# Nanobody variants against a Eubacteriales helix-turn-helix protein

The target is a DNA-binding helix-turn-helix protein from Eubacteriales.

Target sequence: MESKDILALNLLRFRNDNNLSQEELAWKSGLSVKGYAQIERAEVQSSLKTLDKLSRGTGLSVLALLTHPSI

Starting nanobody, numbered sequentially along the chain: QVQLVESGGGLVQPGGSLRLSCAASGFTISSYIMTWVRQAPGKGPEWIATILLAGYEDYDDSTKGRFTISRDNAKNTLYLQMTSLKPEDTALYYCAKDSGHSLWELLPNKAYRGPGTQVTVSS

Folding the sequences together gives this model.
């Protein structure tokens, strides 16, 4: 399991727990909807800049975003 | 045309087990994030479990350790194995193809989910 997979799991959990669309979470993170959707599908490697954006959009630390949700 | 059909629900006693199935047509389930969602009467939708394209799984805390999501790509079918069922698990269970919509947007739109299968846990 790579970091991109862990990130995808955490973003999906966050979005479902908060009843958000991909469009809404992309907007909160300053990302395009297409770009966010690729991250959520674990299709791309995210830069540190992108992780900082996701951290701001979710309110979760970068550490939390990269920690497996079951651990 | 995308179609999902859930089955395997029923009446079961507390502590019992059920396996829900979700037969998909019009798309390949391994190409999408697939999710189980439930809705009890008078409540909003609850996320239950998700499976990524690569097969990694995540679960809502209330069902973790009791429920298992899986898929059979050859049959194009998603499963939810439920054990240690409780009365609070009583709900209509839907499988959903990830569409980017919120859970509240998903349930009214049958393009992204099946009609659901009822699970009733009662003495």
């Amino acid at each position: 399991m790579e970091s991109k997979d862990i990130l995808a799991l955490n973003l999906l959990r966050f979005r479902n727990d908060n009843n958000l669309s991909q469009e809404e979470l992309a907007w909160k993170s300053g990302l395009s909807v297409k770009g966010y959707a690729q991250i959520e599908r674990a299709e791309v490697q995210s830069s540190l800049k992108t992780l900082d954006k996701l951290s701001r959009g979710t309110g979760l630390s970068v550490l939390a975003l990269l920690t497996h949700p079951s651990i | 045309q995308v179609q999902l059909v859930e089955s395997g629900g029923g009446l079961v006693q507390p502590g019992g087990s059920l396996r829900l199935s979700c037969a998909a047509s019009g798309f390949t389930i391994s190409s999408y994030i697939m999710t189980w969602v439930r809705q009890a009467p008078g409540k909003g939708p609850e996320w239950i479990a998700t499976i990524l394209l690569a097969g990694y799984e995540d679960y809502d805390d209330s069902t973790k350790g009791r429920f298992t999501i899986s898929r059979d790509n050859a049959k194009n079918t998603l499963y939810l194995q439920m054990t240690s069922l409780k009365p609070e698990d009583t709900a209509l269970y839907y499988c959903a193809k990830d569409s980017g919509h919120s859970l509240w947007e998903l349930l009214p739109n049958k393009a992204y989910r099946g009609p659901g299968t009822q699970v009733t846990v009662s003495s």

All structures and changes in binding described here are computational predictions, not laboratory measurements.

## W104S

W104S, in the nanobody's CDR3 loop, is expected to enhance affinity. The tryptophan rests against target N19 and hydrogen bonds to it through the backbone. Serine keeps the backbone bond and adds another from its hydroxyl, which suggests that this loop asparagine is better served by a small polar partner than by a large ring. The mutant becomes the incumbent, the design on which further replacements are made and judged.

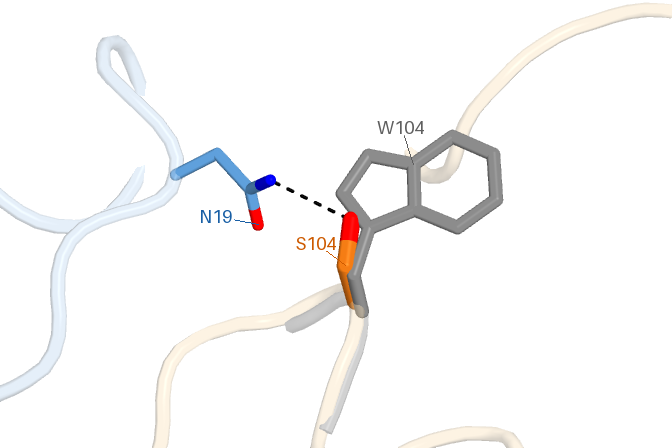
W104S beside target N19, with the old side chain in gray, the new one in orange and the target in blue. In every panel, a dashed line is a polar contact in that particular model; a bond that most other predictions lack is treated as absent in the text.

## Y56W

In CDR2, Y56W is predicted to be neutral. Tyrosine lies against target M1 and D5. Tryptophan covers the same residues, reaches target L9 and hydrogen bonds to D5. The added contacts bring no clear advantage, so the incumbent keeps its tyrosine.

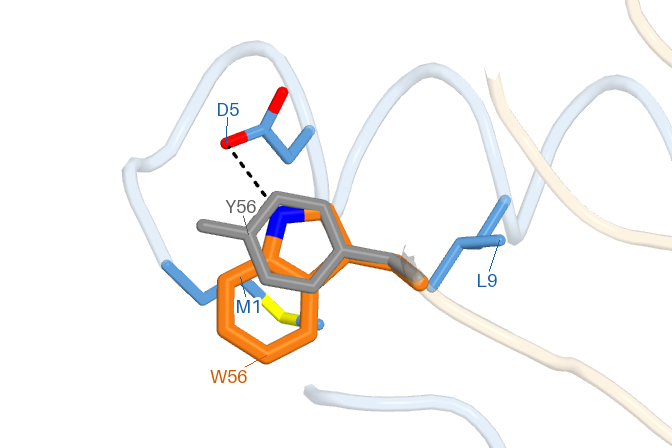
Y56W with target residues M1, D5 and L9.

## E57T

With E57T, also in CDR2, predicted affinity is higher. Glutamate and threonine both only graze target L9, so the contacts do not explain the gain. Threonine may suit the local backbone better, or shedding a negative charge may help. The replacement is carried forward.

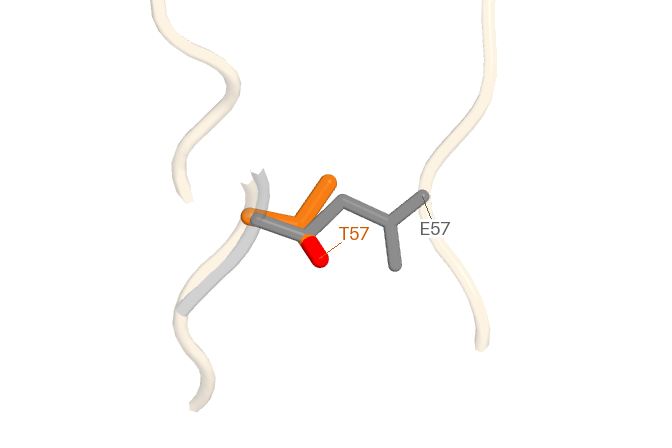
E57T, with no target residue near enough to be drawn.

## G100A

G100A is predicted to be strongly deleterious. This CDR3 glycine forms a backbone-to-backbone hydrogen bond with target Q22, whereas the alanine mutant cannot be placed reliably on the target. Glycine fits tight spaces and adopts backbone angles that other residues find costly, and the loop may need either property here. G100 stays.

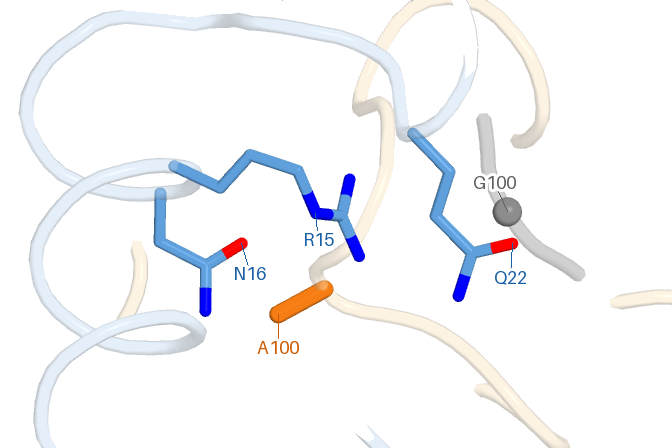
G100A laid onto the earlier design's pose, with target R15, N16 and Q22.

## D58S

The CDR2 replacement D58S is expected to reduce affinity. Aspartate forms a salt bridge with target R13 and touches target P69. Serine gives up both and contacts target L9 instead, apparently too little compensation for the lost charge pair. The incumbent is unchanged.

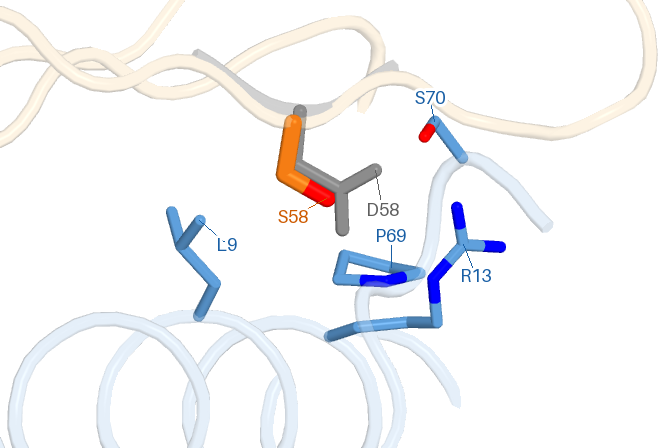
D58S among target residues L9, R13, P69 and S70.

## L53T

With L53T, the modelled interface improves. Neither residue at this CDR2 position makes lasting contact with the target, but the neighboring binder residue L52 now reaches target D5. The effect may therefore be indirect, with threonine letting the loop settle against the helix. T53 joins the incumbent.

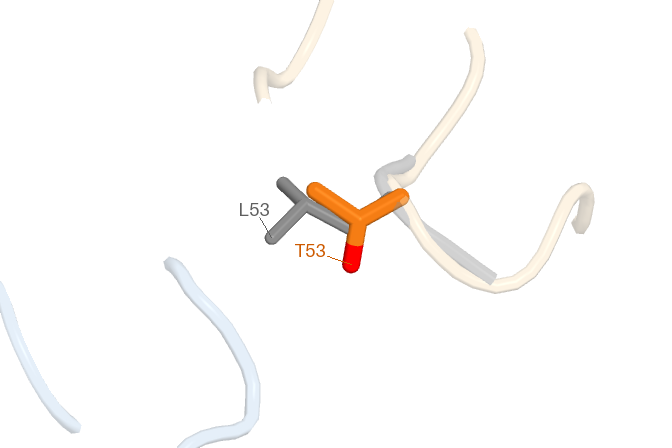
L53T, with no target residue within drawing distance.

## D58T+P108S

For D58T+P108S, predicted affinity is lower. Like serine before it, threonine at binder position 58 trades the salt bridge to target R13 and the contact with P69 for a contact with L9, which binder Y56 now touches too. Position 108, in CDR3, has no consistent target partner in either form. The lost salt bridge is a plausible cause, though the replacements are not separated, and neither is kept.

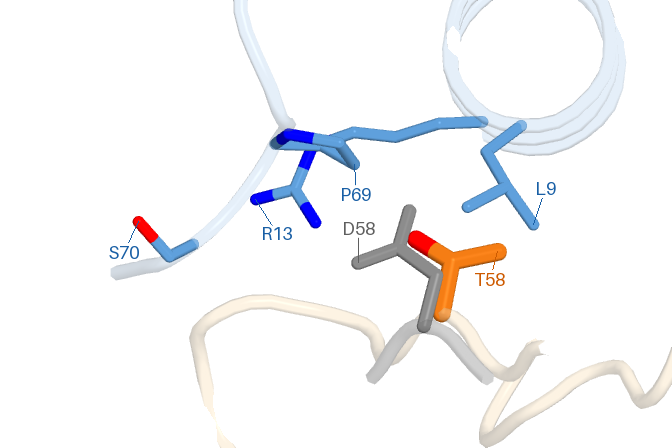
D58T with target residues L9, R13, P69 and S70.

## D58F

D58F is expected to reduce affinity sharply. Phenylalanine removes the charge that pairs with target R13 and puts a large ring where aspartate meets target P69. No dependable binding pose emerges, so crowding is only an inference, and the mutant is set aside.

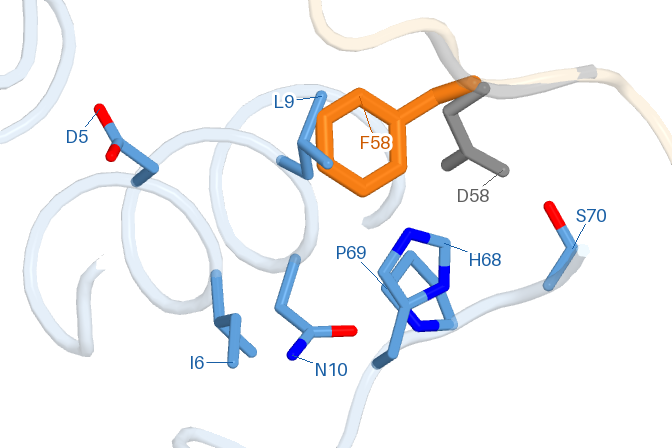
D58F laid onto the earlier design's pose, near target residues including I6, L9, N10 and P69.

## L52N+Y56R

The pair L52N+Y56R is predicted to be highly deleterious. In the incumbent, L52 sits against target D5 and L9, while Y56 covers target M1 and D5 and hydrogen bonds to the M1 backbone. The mutant's placement is uncertain. An amide and a charged side chain probably make poor substitutes for this largely nonpolar surface, though either could be responsible. Both are dropped.

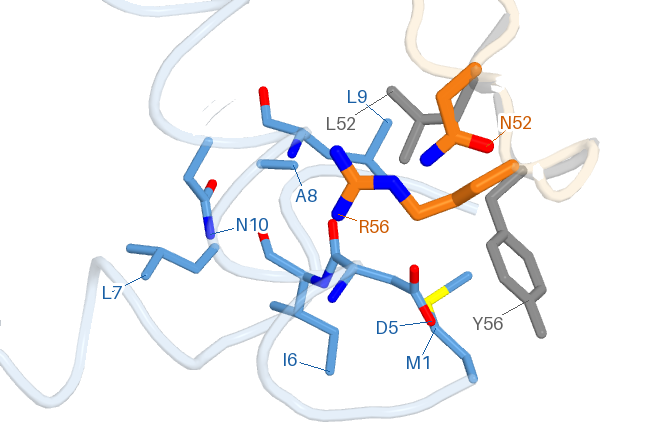
L52N+Y56R laid onto the earlier design's pose, with target residues including M1, D5, A8 and L9.

## L52F+G100S

With L52F+G100S, predicted affinity is much lower. The replacements alter both the leucine lying on target D5 and L9 and the glycine bonded to target Q22, and no convincing complex results. Since alanine alone is poorly tolerated at binder position 100, serine could account for the loss, leaving the effect of phenylalanine unknown. The incumbent stands.

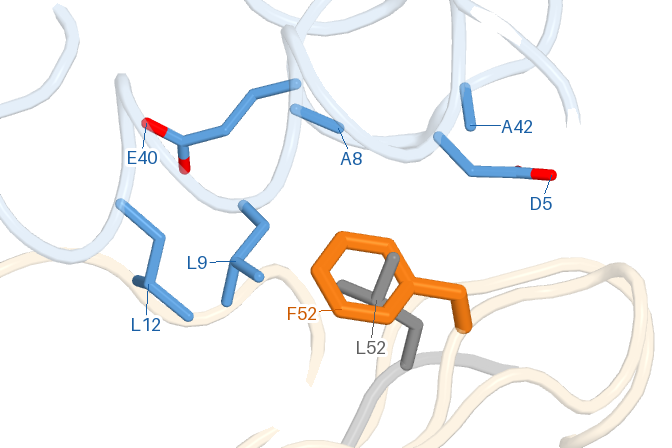
L52F near target residues including D5, A8, L9 and L12.

## D58I

On making D58I, the modelled interface deteriorates markedly. Isoleucine touches target L9, R13 and P69 but cannot form the aspartate's salt bridge. Other contacts go as well: binder L52 leaves target D5, binder Y56 loses its bond to the target M1 backbone, and binder K64 parts from target S70. The bulkier side chain seems to fit at its neighbors' expense, and it is not retained.

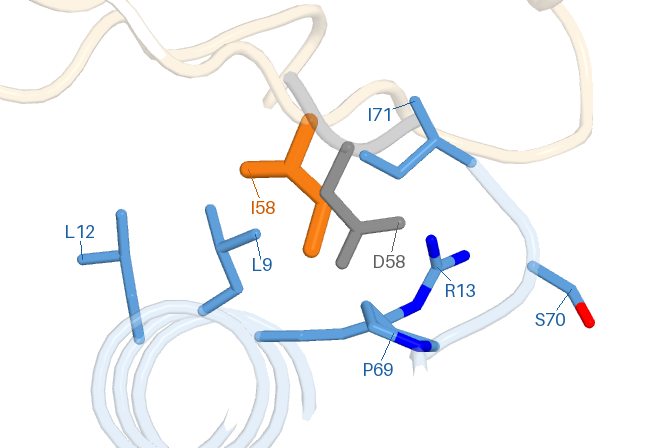
D58I among target residues including L9, L12, R13 and P69.

## S102N

S102N, in CDR3, is expected to reduce affinity greatly. Serine nestles against target loop residues N19 and L20, and with asparagine there is no trustworthy pose to inspect. Both side chains are polar, so the larger size or different shape of the amide is the likelier problem. S102 remains.

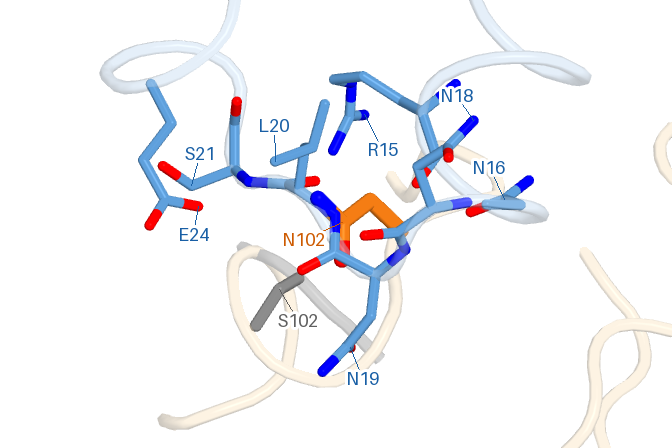
S102N laid onto the earlier design's pose, with target residues including N19, L20 and S21.

## Y56F

Y56F leaves predicted affinity about the same. Without the hydroxyl, the hydrogen bond to the target M1 backbone disappears, but the ring still lies against target M1 and D5. Together with the tryptophan mutant, this suggests that aromatic packing matters more here than a particular hydrogen bond. The incumbent retains Y56.

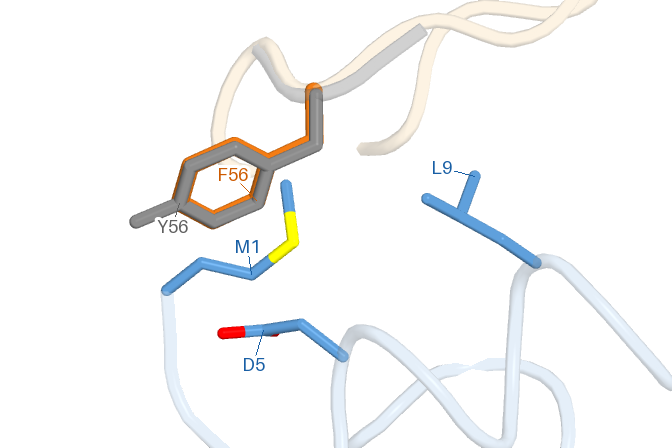
Y56F beside target M1, D5 and L9.

## D58G+H101L

Together, D58G+H101L are predicted to be beneficial. Glycine loses the salt bridge to target R13 and the contact with P69, and only brushes L9, while binder L52 gains a contact with target A8. In CDR3, leucine preserves the histidine's backbone hydrogen bond to target R15.

Removing the side chain at binder position 58 may let CDR2 seat more closely, or leucine may outweigh a cost of the glycine. Neither can take sole credit, but the salt bridge is evidently dispensable in this combination. Both replacements enter the incumbent.

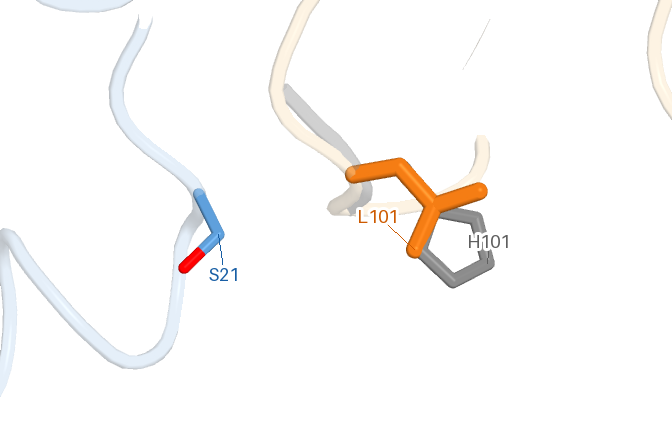
H101L beside target S21.

## L101N

Predicted affinity with the next change must be weighed against that pair: L101N is predicted to be deleterious. The backbone hydrogen bond to target R15 survives, so the contacts offer no explanation. Leucine may favor a more suitable CDR3 shape than asparagine does, and it stays.

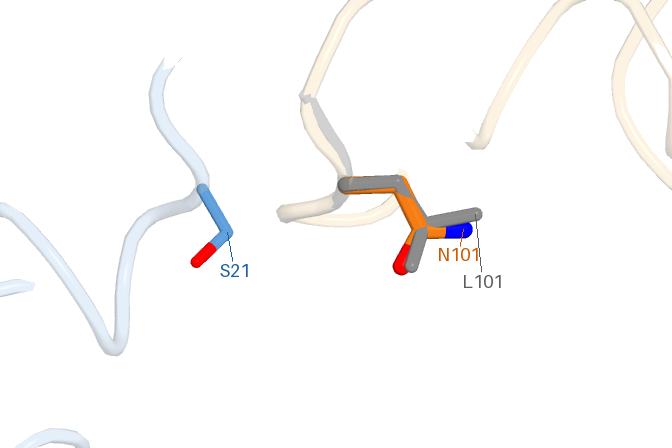
L101N with target S21.

## I33E+L52T

With I33E+L52T, the modelled interface deteriorates severely. Binder I33, in CDR1, normally lies against target L12 and R41, and binder L52 spans target D5, A8 and L9. Although glutamate could in principle pair with R41, the mutant finds no reliable pose. Loss of hydrophobic packing at one or both positions is a reasonable explanation, and the pair is discarded.

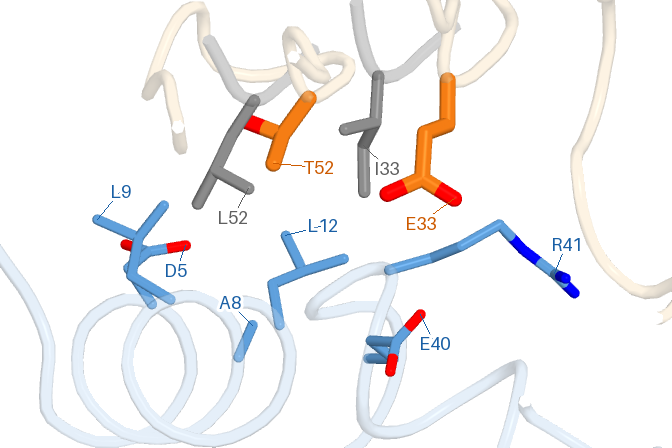
I33E+L52T with target D5, A8, L9, L12, E40 and R41.

## G58Y+S104R

G58Y+S104R is expected to reduce affinity substantially. Tyrosine reaches target L9, L12 and R13, where glycine makes almost no contact, but binder L52 loses target D5 and A8. Arginine still touches target N19, yet lacks the serine's backbone and side-chain hydrogen bonds. Binder K64 is no longer close to the like-charged target R13, a relief that apparently cannot offset these losses. Either replacement may contribute, and neither is adopted.

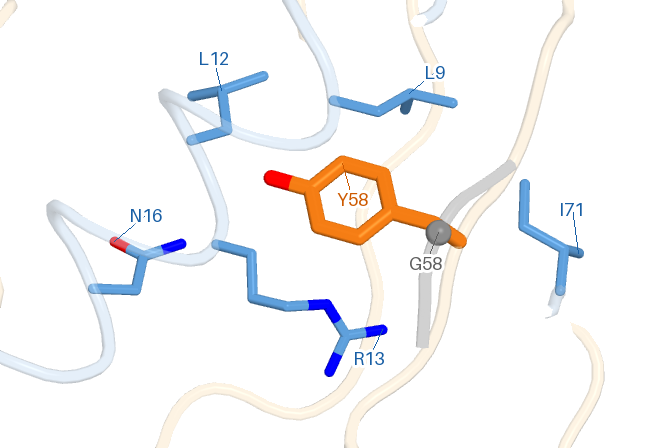
G58Y among target L9, L12, R13, N16 and I71.

## L101G+L103N

For L101G+L103N, predicted affinity is far lower. Glycine loses the backbone bond to target R15. Binder L103 lies against target N16 and bonds through its backbone to N19, whereas asparagine contacts target S21 instead.

The pose shifts, separating binder I33 from target L12 and breaking the bond between binder G100 and target Q22. New contacts, including a salt bridge from binder D98 to target R41, do not compensate. One or both leucines probably help hold CDR3 in register, and the incumbent keeps them.

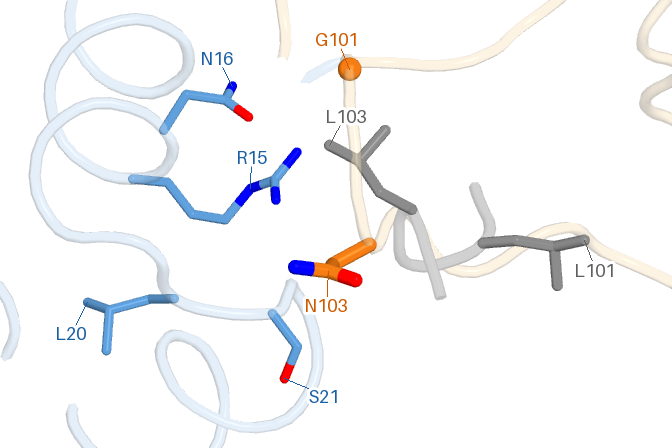
L101G+L103N with the old binder laid onto the new pose, beside target R15, N16, L20 and S21.

## L103Y

L103Y is predicted to be strongly deleterious. Local contacts do not show why: tyrosine keeps the leucine's packing against target N16 and its backbone bond to N19, and even adds a hydrogen bond to N16. Farther away, binder L52 loses target A8 and binder K64 moves away from target R13, hinting that the larger ring changes how the nanobody sits. L103 is kept.

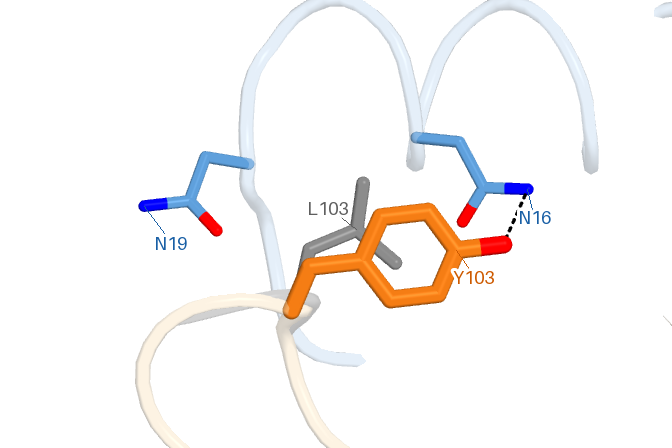
L103Y beside target N16 and N19.

## L53T+E57T+D58G+H101L+W104S

The best design of the series combines L53T+E57T+D58G+H101L+W104S. Its predicted affinity is much higher than that of the starting nanobody, and its interface is modelled with confidence.

Its sequence: QVQLVESGGGLVQPGGSLRLSCAASGFTISSYIMTWVRQAPGKGPEWIATILTAGYTGYDDSTKGRFTISRDNAKNTLYLQMTSLKPEDTALYYCAKDSGLSLSELLPNKAYRGPGTQVTVSS

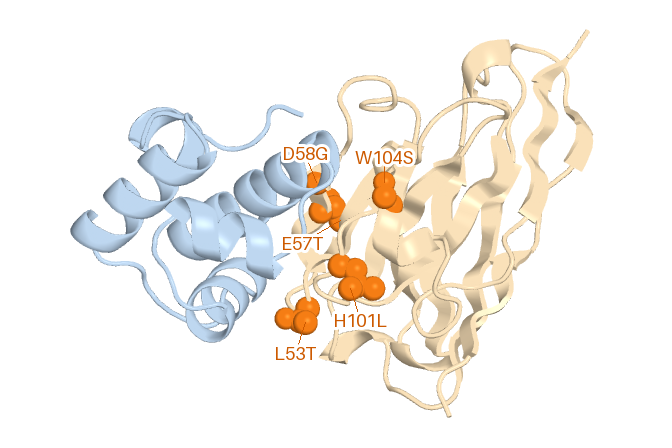
The whole complex, with the target in pale blue, the binder in pale orange and side chains that differ from the start as orange spheres.

## What the predictions favor against this target

Along the target's helices, the predictions favor nonpolar packing: binder I33 against target L12 and R41, and binder L52 against target D5, A8 and L9. Mutants with polar residues at these positions fare badly, though each carries a second replacement. Binder position 56 accepts tyrosine, phenylalanine or tryptophan over target M1 and D5.

From target R15 to Q22, the modelled interface relies on backbone hydrogen bonds from CDR3. The preferred binder residues are glycine at 100, leucine at 101 and 103, a compact serine at 102, and a serine at 104 whose hydroxyl bonds to target N19. The larger side chains tried at 100, 102 and 103 are all costly.

At binder position 58, aspartate is preferred to serine, and glycine does well alongside L101, with binder D61 still supplying a salt bridge to target R13. Threonine is favored at binder positions 53 and 57 despite little direct contact. Bulky residues at 58 are best avoided, as is any replacement that gains local contacts while drawing binder L52 off its helix or pulling CDR3 out of register.